The target is the DUF1508 domain-containing protein from Oribacterium sp. KHPX15.

Target sequence: MGYKYFIKKGGKGYYFGLFPNNNNNQPLAISGDYTTYKEAEEAIVDLKSLMKSSTELFHISKEDTGYFLKLIENDKGIVFHRDIAFPHRYEALHCIERVYKNFDAPLKIK

Starting binder sequence: SERERYAREIARLERELLRVFVKLGGSTSENDAAATEADRERRRQIARRNAGQRDYYIDRMVSIHARIKELRALLNA

Here is the predicted structure of the unmutated complex.
């Protein structure tokens, strides 16, 4: 199964996620919010550049509700995270693995 | 028991999965207090040391995960 970036408009502006090609509702991770669609597009390019050059990018935290993953603070200012807890650490690690395997996906408008 | 052996091997593989993530410079904490700049620099150094083996470590994560899934299926059989 392939992946794509897809930019959605929500209540706080635009955000992107890394989605399976056949699904716009089950992203591996999503961004923070951007004022414009173009800013979200540029952030995708920046995220790809970060992921091509570095592997120290992810942090897994344990909270009462489970395990969260996020991109660490970076010089591009990119937020990229899973906003839903995983019950188990290995699930967060598997999600991170899939991001590493698929981060160079194309941006699609649908 | 055989179920106990499967459970022990799953636990071992989960620790190994975490060790590979750390080789990539990844971080984890039980309670996420903001990481210090020194800790981030240490992780960058770890990632740089292992950068030549990026694809190897990612493929190790894939293999370990596949084995965990296999064992979980056996445990629940």
């Amino acid at each position: 199964m392939g992946y794509k970036y897809f930019i959605k408009k929500g209540g706080k502006g635009y955000y992107f996620g890394l989605f399976p090609n056949n699904n716009n509702n089950q992203p591996l991770a999503i961004s923070g919010d951007y004022t414009t669609y173009k800013e979200a597009e540029e952030a995708i390019v920046d995220l790809k550049s970060l992921m091509k050059s570095s592997t120290e990018l992810f942090h897994i935290s344990k909270e009462d509700t489970g395990y969260f993953l996020k991109l660490i603070e970076n010089d591009k200012g990119i937020v990229f995270h899973r906003d839903i807890a995983f019950p188990h650490r290995y699930e967060a690690l598997h999600c991170i693995e899939r991001v590493y395997k698929n981060f160079d996906a194309p941006l699609k408008i649908k | 028991s055989e179920r106990e052996r499967y459970a022990r091997e799953i636990a071992r593989l989960e620790r190994e999965l975490l060790r590979v993530f750390v080789k990539l410079g990844g971080s984890t904490s039980e309670n996420d207090a903001a990481a210090t700049e020194a800790d981030r620099e240490r992780r960058r150094q770890i990632a740089r040391r292992n950068a030549g083996q990026r694809d190897y470590y990612i493929d190790r994560m894939v293999s370990i995960h596949a084995r965990i899934k296999e064992l979980r299926a056996l445990l629940n059989a």

Every structure and outcome here reflects how a prediction model sees the interface, and none comes from an experiment.

## Design 1: E14D

With E14D, predicted binding is stronger than for the starting binder, and this design becomes the parent sequence. Glu14, in the binder's first helix, rests against target Tyr90. Asp14 keeps that contact and also meets target Arg89, forming a salt bridge. The shorter side chain probably holds its negative charge in a better place for the arginine. Elsewhere, binder Ile10, Ser29 and Glu30 gain contacts with target Tyr90, Ser61 and Lys62, respectively.

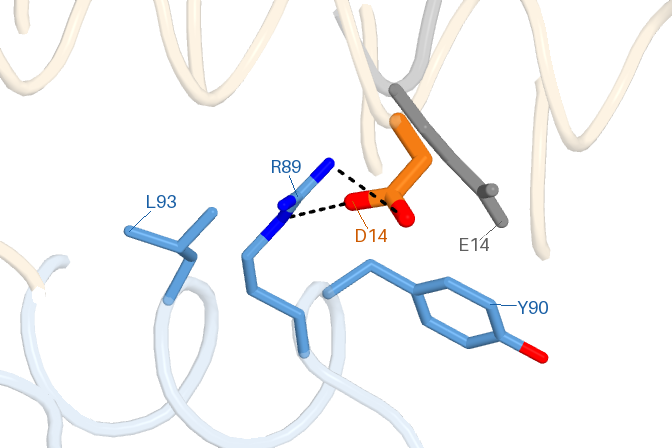
E14D with the old side chain in gray, the new one in orange, and target Arg89, Tyr90 and Leu93 in blue. The close-ups each come from a single predicted structure, whose polar contacts are dashed; the discussion ignores those that don't recur across predictions.

## Design 2: L24P

L24P is heavily disfavored by the calculation, so the leucine stays. Leu24, at the end of the binder's first helix, only grazes target Thr55, Glu56 and Tyr100, yet the proline variant cannot be placed reliably on the target. Proline lacks a backbone NH and restricts the chain, so it may distort the turn leading into the binder's strand.

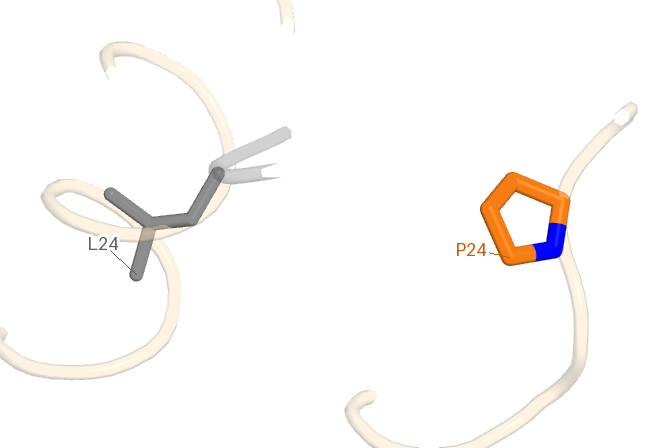
L24P, with the variant overlaid on the parent's pose.

## Design 3: F21L

The F21L swap makes predicted binding weaker and is dropped. Phe21 reaches from the binder's first helix into a hydrophobic patch formed by target Phe58, Ile60, Leu93 and Ile96. Leucine retains only the Leu93 contact, which suggests that it is too small to span the patch. The salt bridge from binder Asp59 to target Lys101 also disappears.

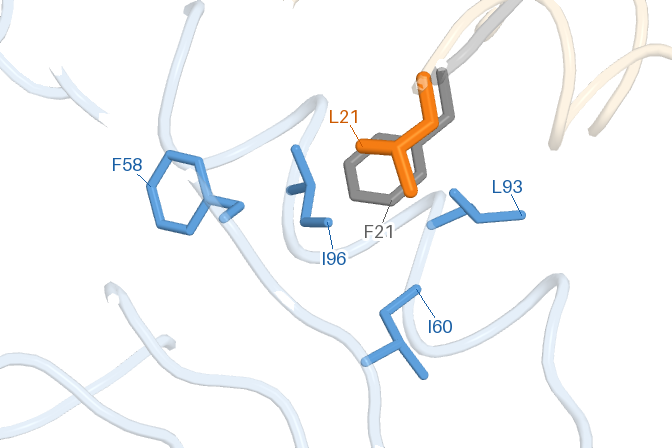
F21L among target Phe58, Ile60, Leu93 and Ile96.

## Design 4: S29T/V62A/R72E

The calculation favors S29T/V62A/R72E, and all three swaps enter the parent sequence. In the binder's strand, Thr29 keeps the backbone hydrogen bond to target Ile60. It lies against target His59, whereas serine touches Ser61 and bonds to the Lys62 backbone. In the third helix, binder Ala62 still contacts target Glu97, and binder Glu72 preserves both the packing and the hydrogen bond with target Tyr90. Binder Glu30 loses its salt bridge to target Arg89.

Threonine's preference for strands and alanine's for helices could help, but the contacts offer no clear explanation, and no single swap can be credited.

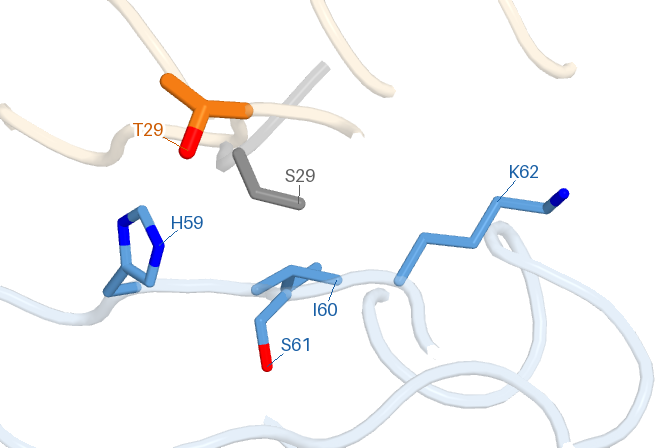
S29T beside target His59, Ile60, Ser61 and Lys62.

## Design 5: R15E

R15E leaves predicted binding essentially unchanged and is not kept. Arg15, in the binder's first helix, hardly meets target Arg89, while glutamate forms a salt bridge with it. Binder Glu30 meanwhile loses contact with target Lys62. The new charge pair may add little because binder Asp14 already pairs with the same arginine.

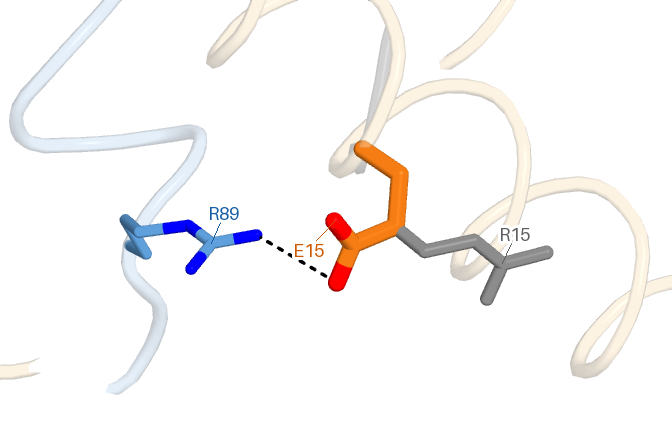
R15E next to target Arg89.

## Design 6: I10M/G25Q/T28I

Predicted binding is much weaker with I10M/G25Q/T28I, and the parent sequence stands. In the binder's first helix, Met10 largely gives up isoleucine's contact with target Tyr90. In the loop, where glycine only brushes the target, Gln25 contacts target Glu56 and makes hydrogen bonds with Thr55 and the backbone of Leu57 and Phe58. Binder strand position 28 leaves target Ile60 for a faint contact with Thr55.

The binder shifts, and its Phe21 loses target Phe58 and Ile60 while its Asp14 no longer packs against target Arg89. The new loop contacts seem a poor exchange for these, though the three swaps cannot be judged separately.

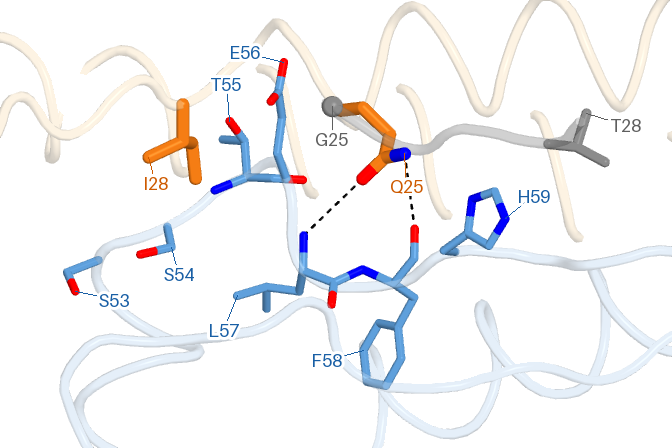
G25Q and T28I along the target segment from Ser53 to His59.

## Design 7: R43I

R43I is strongly disfavored by the calculation and is discarded. Arg43, in the binder's second helix, lies against target Leu57, but isoleucine finds no consistent partner. Binder Arg40 also loses target Ile72, although binder Arg44 gains target Glu56. Arginine's long carbon chain can pack against a hydrophobic residue, and the shorter, branched isoleucine probably lacks the reach.

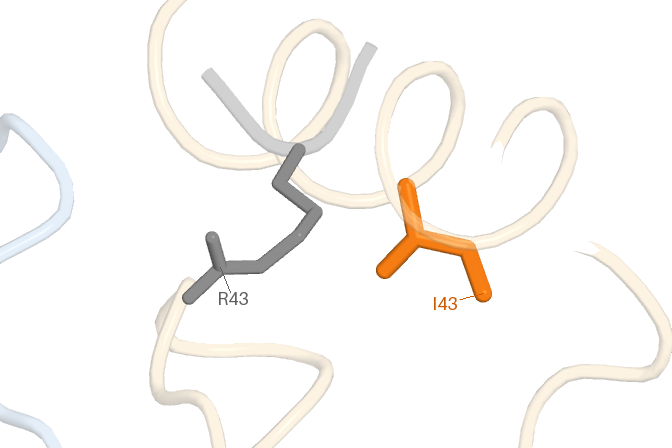
R43I, with the parent binder overlaid on the variant's pose.

## Design 8: R54A

The calculation is indifferent to R54A, so the arginine remains. Arg54, in the binder's third helix, hydrogen-bonds to target Ser54 and the Met51 backbone, forms a salt bridge with Glu56 and leans on Tyr100. Alanine keeps only the Tyr100 contact. However, binder Leu24 now packs against target Thr55 and uses its backbone to bond with Thr55 and Glu56, which may make up for the loss.

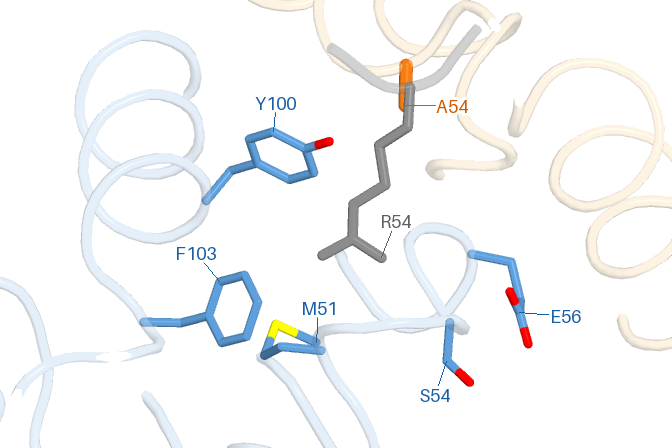
R54A with target Met51, Ser54, Glu56, Tyr100 and Phe103.

## Design 9: A11E/T28V/R40L

A11E/T28V/R40L gives stronger predicted binding and becomes the parent sequence. Position 11, in the binder's first helix, has no lasting target contact before or after. In the strand, Val28 keeps threonine's contact with target Ile60 and adds Arg89. In the second helix, Leu40 only skims target Leu57 and Ile72, both of which arginine packs against.

Binder Thr29 and Asn31 gain backbone hydrogen bonds to the backbone of target Lys62, extending the strand pairing, and binder Arg54 settles against target Ser54. Valine has threonine's shape without its hydroxyl and plausibly suits the nonpolar Ile60, but its share of the gain is not isolated.

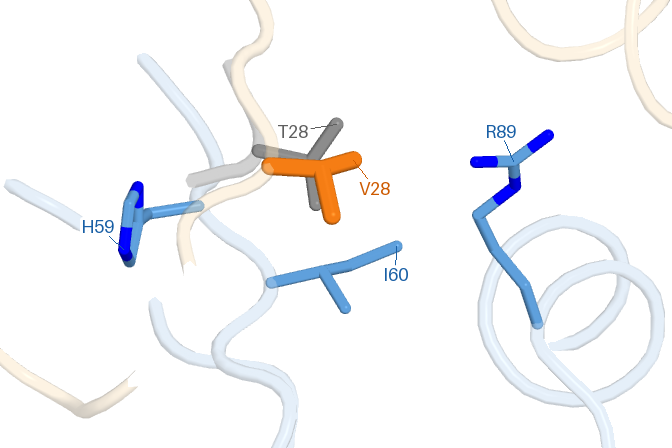
T28V near target His59, Ile60 and Arg89.

## Design 10: E30D

With E30D, predicted binding is about the same, and the swap is not adopted. Glu30, in the binder's strand, rests on target Lys62, which the shorter aspartate scarcely reaches. This side-chain contact appears to contribute little.

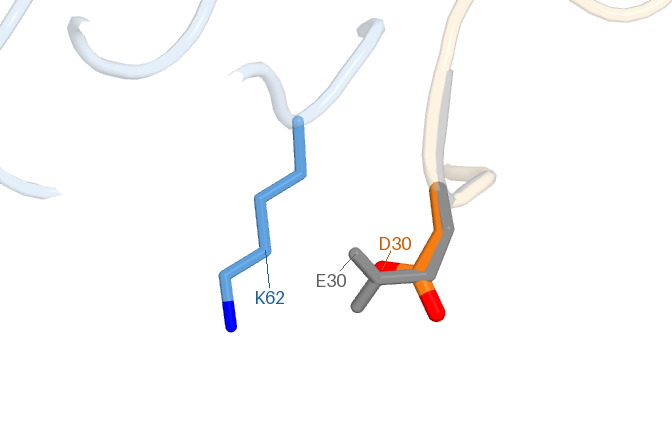
E30D beside target Lys62.

## Design 11: F21M/N31Y/A47I

F21M/N31Y/A47I makes predicted binding far weaker, and none of the swaps carries forward. In the parent sequence, Phe21 fills the target's hydrophobic patch, loop residue Asn31 pairs with the backbone of target Lys62, and Ala47 in the second helix lightly touches target Leu57. The variant has no dependable placement to compare with these contacts. Losing the aromatic ring is a plausible cause given F21L, but either of the other, bulkier replacements could also interfere.

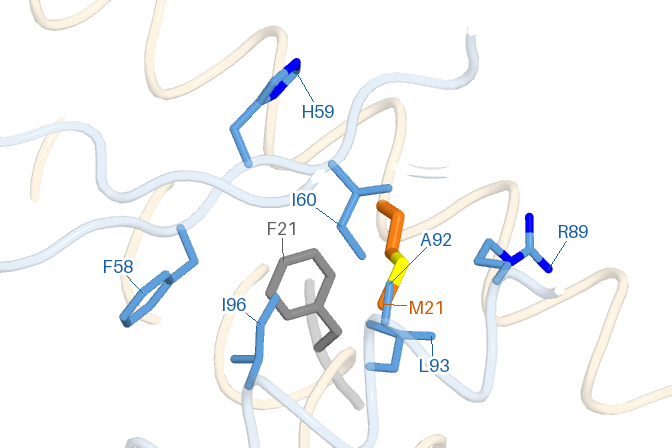
F21M overlaid on the parent's pose, with target residues including Phe58, Ile60, Leu93 and Ile96.

## Design 12: G25A

The calculation sharply disfavors G25A, and glycine is retained. Gly25, in the loop before the binder's strand, makes only marginal contact with target Leu57 and Phe58, yet one added methyl group leaves the binding mode uncertain. The turn may need backbone angles that glycine adopts most easily, or it may have no room for a side chain. Either would also fit the result of the design containing G25Q.

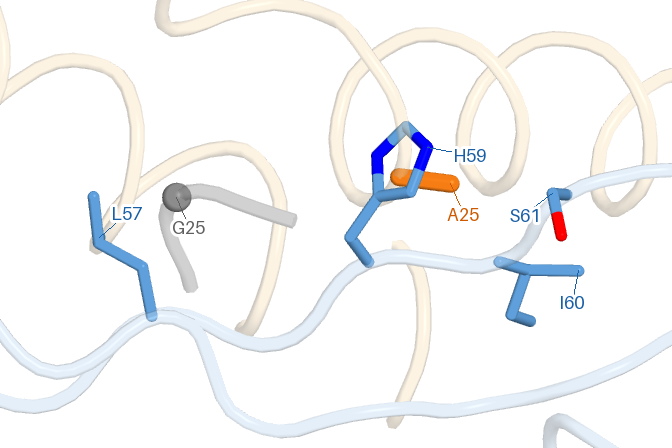
G25A overlaid on the parent's pose, near target Leu57, His59, Ile60 and Ser61.

## Design 13: I68L

Under I68L, predicted binding is much weaker, so the parent sequence is unchanged. Ile68, in the binder's third helix, sits against target Tyr90, and with leucine the model finds no trustworthy arrangement of the complex. The two residues have the same size but branch differently, so the fit here may depend on exact shape. The contacts alone do not explain so large an effect.

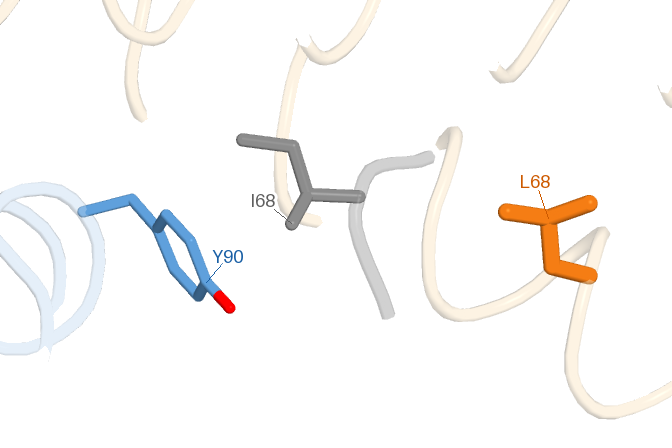
I68L overlaid on the parent's pose, next to target Tyr90.

## Design 14: S27T

S27T is neither favored nor disfavored by the calculation, and serine stays. In the binder's strand, Ser27 makes backbone hydrogen bonds with target Phe58 and Ile60, and also bonds to His59. Threonine keeps the Ile60 bond and instead packs against His59. Binder Asp32 gains packing with target Lys70, while binder Val28 loses target Arg89 and binder Thr29 loses its hydrogen bond to target His59. The position seems to accept either small hydroxyl side chain.

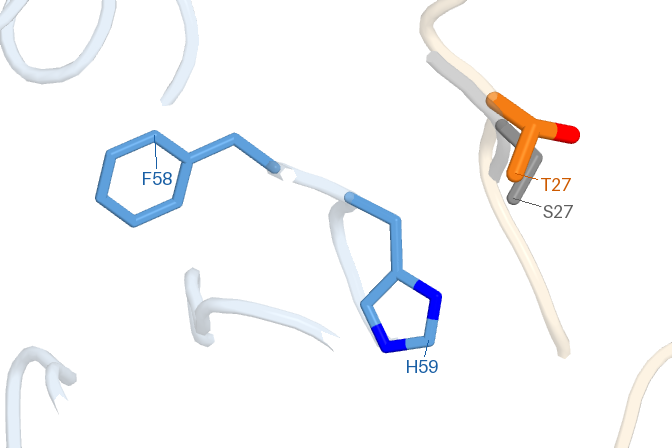
S27T beside target Phe58 and His59.

## Design 15: G25V/G26W/S27F

For G25V/G26W/S27F, predicted binding is far weaker, and the design is set aside. The parent's two loop glycines sit at the fringe of target Phe58, and its Ser27 begins the strand pairing. With three larger hydrophobic residues there, the binder's position is unresolved. Crowding of the turn is likely, although G25A suggests that losing Gly25 could be enough by itself.

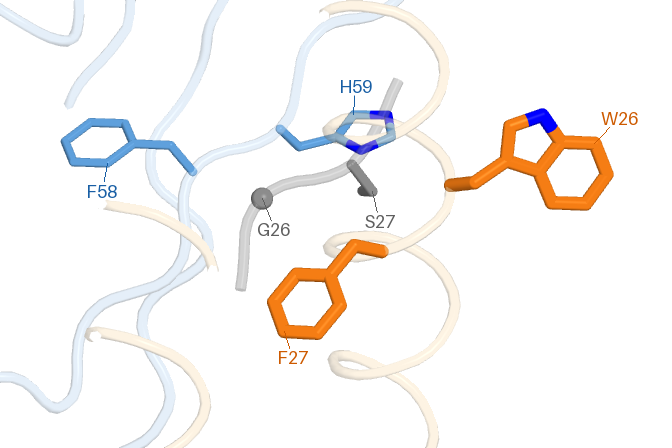
G26W and S27F overlaid on the parent's pose, with target Phe58 and His59.

## Design 16: L24I

L24I is disfavored by a wide margin in the calculation and is not kept. In the current parent sequence, Leu24 packs against target Tyr100, whereas the isoleucine variant yields no convincing complex. Isoleucine branches close to the backbone and may fit poorly at the end of the binder's first helix. Together with L24P, this suggests that the approach to the turn is sensitive to local geometry.

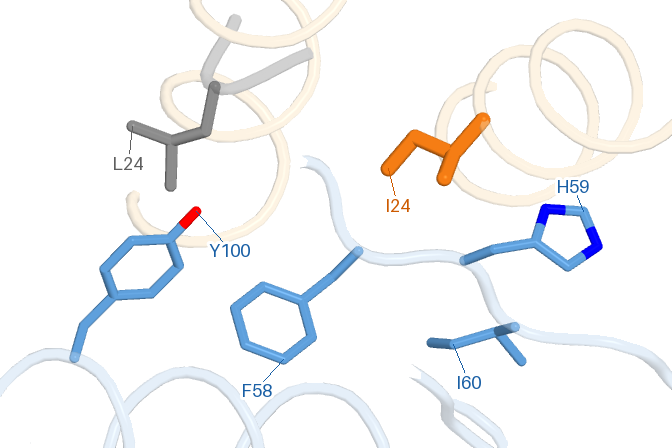
L24I overlaid on the parent's pose, with target Phe58, His59, Ile60 and Tyr100.

## The final binder

Design 9 is the best overall, carrying A11E/E14D/T28V/S29T/R40L/V62A/R72E. Its predicted binding is much stronger than that of the starting binder, and its interface is modelled with confidence.

Final binder sequence: SERERYAREIERLDRELLRVFVKLGGSVTENDAAATEADLERRRQIARRNAGQRDYYIDRMASIHARIKELEALLNA

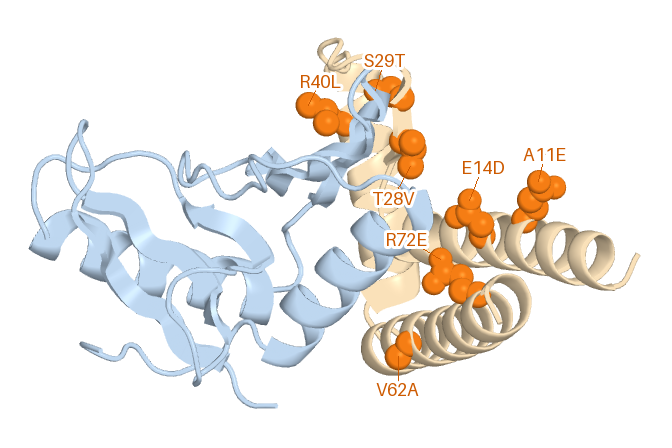
The whole final complex, with the target in pale blue, the binder in pale orange and side chains that differ from the start as orange spheres.

## What this target wants from a binder

The predictions favor a binder strand that pairs with the target backbone from Phe58 to Lys62. Small or beta-branched side chains suit it: serine or threonine at binder position 27, valine at 28 and threonine at 29, though the last two arrive alongside other swaps. Next to the strand, phenylalanine at binder position 21 covers target Phe58, Ile60, Leu93 and Ile96.

On the target's helix, the favored binder surrounds Tyr90 with its Ile10, Asp14, Leu17, Ile68 and Glu72, and the short acid at position 14 also pairs with target Arg89. Binder Leu24 meets target Tyr100, the long Arg43 reaches target Leu57, and Gly25 appears to allow the turn into the strand. Binder positions 15, 30 and 54 tolerate the swaps tried.

The predictions argue against shrinking binder Phe21, adding a side chain at position 25, or replacing Arg43 with a short branched residue. They also disfavor proline or isoleucine at 24 and leucine at 68, positions where being hydrophobic is not enough.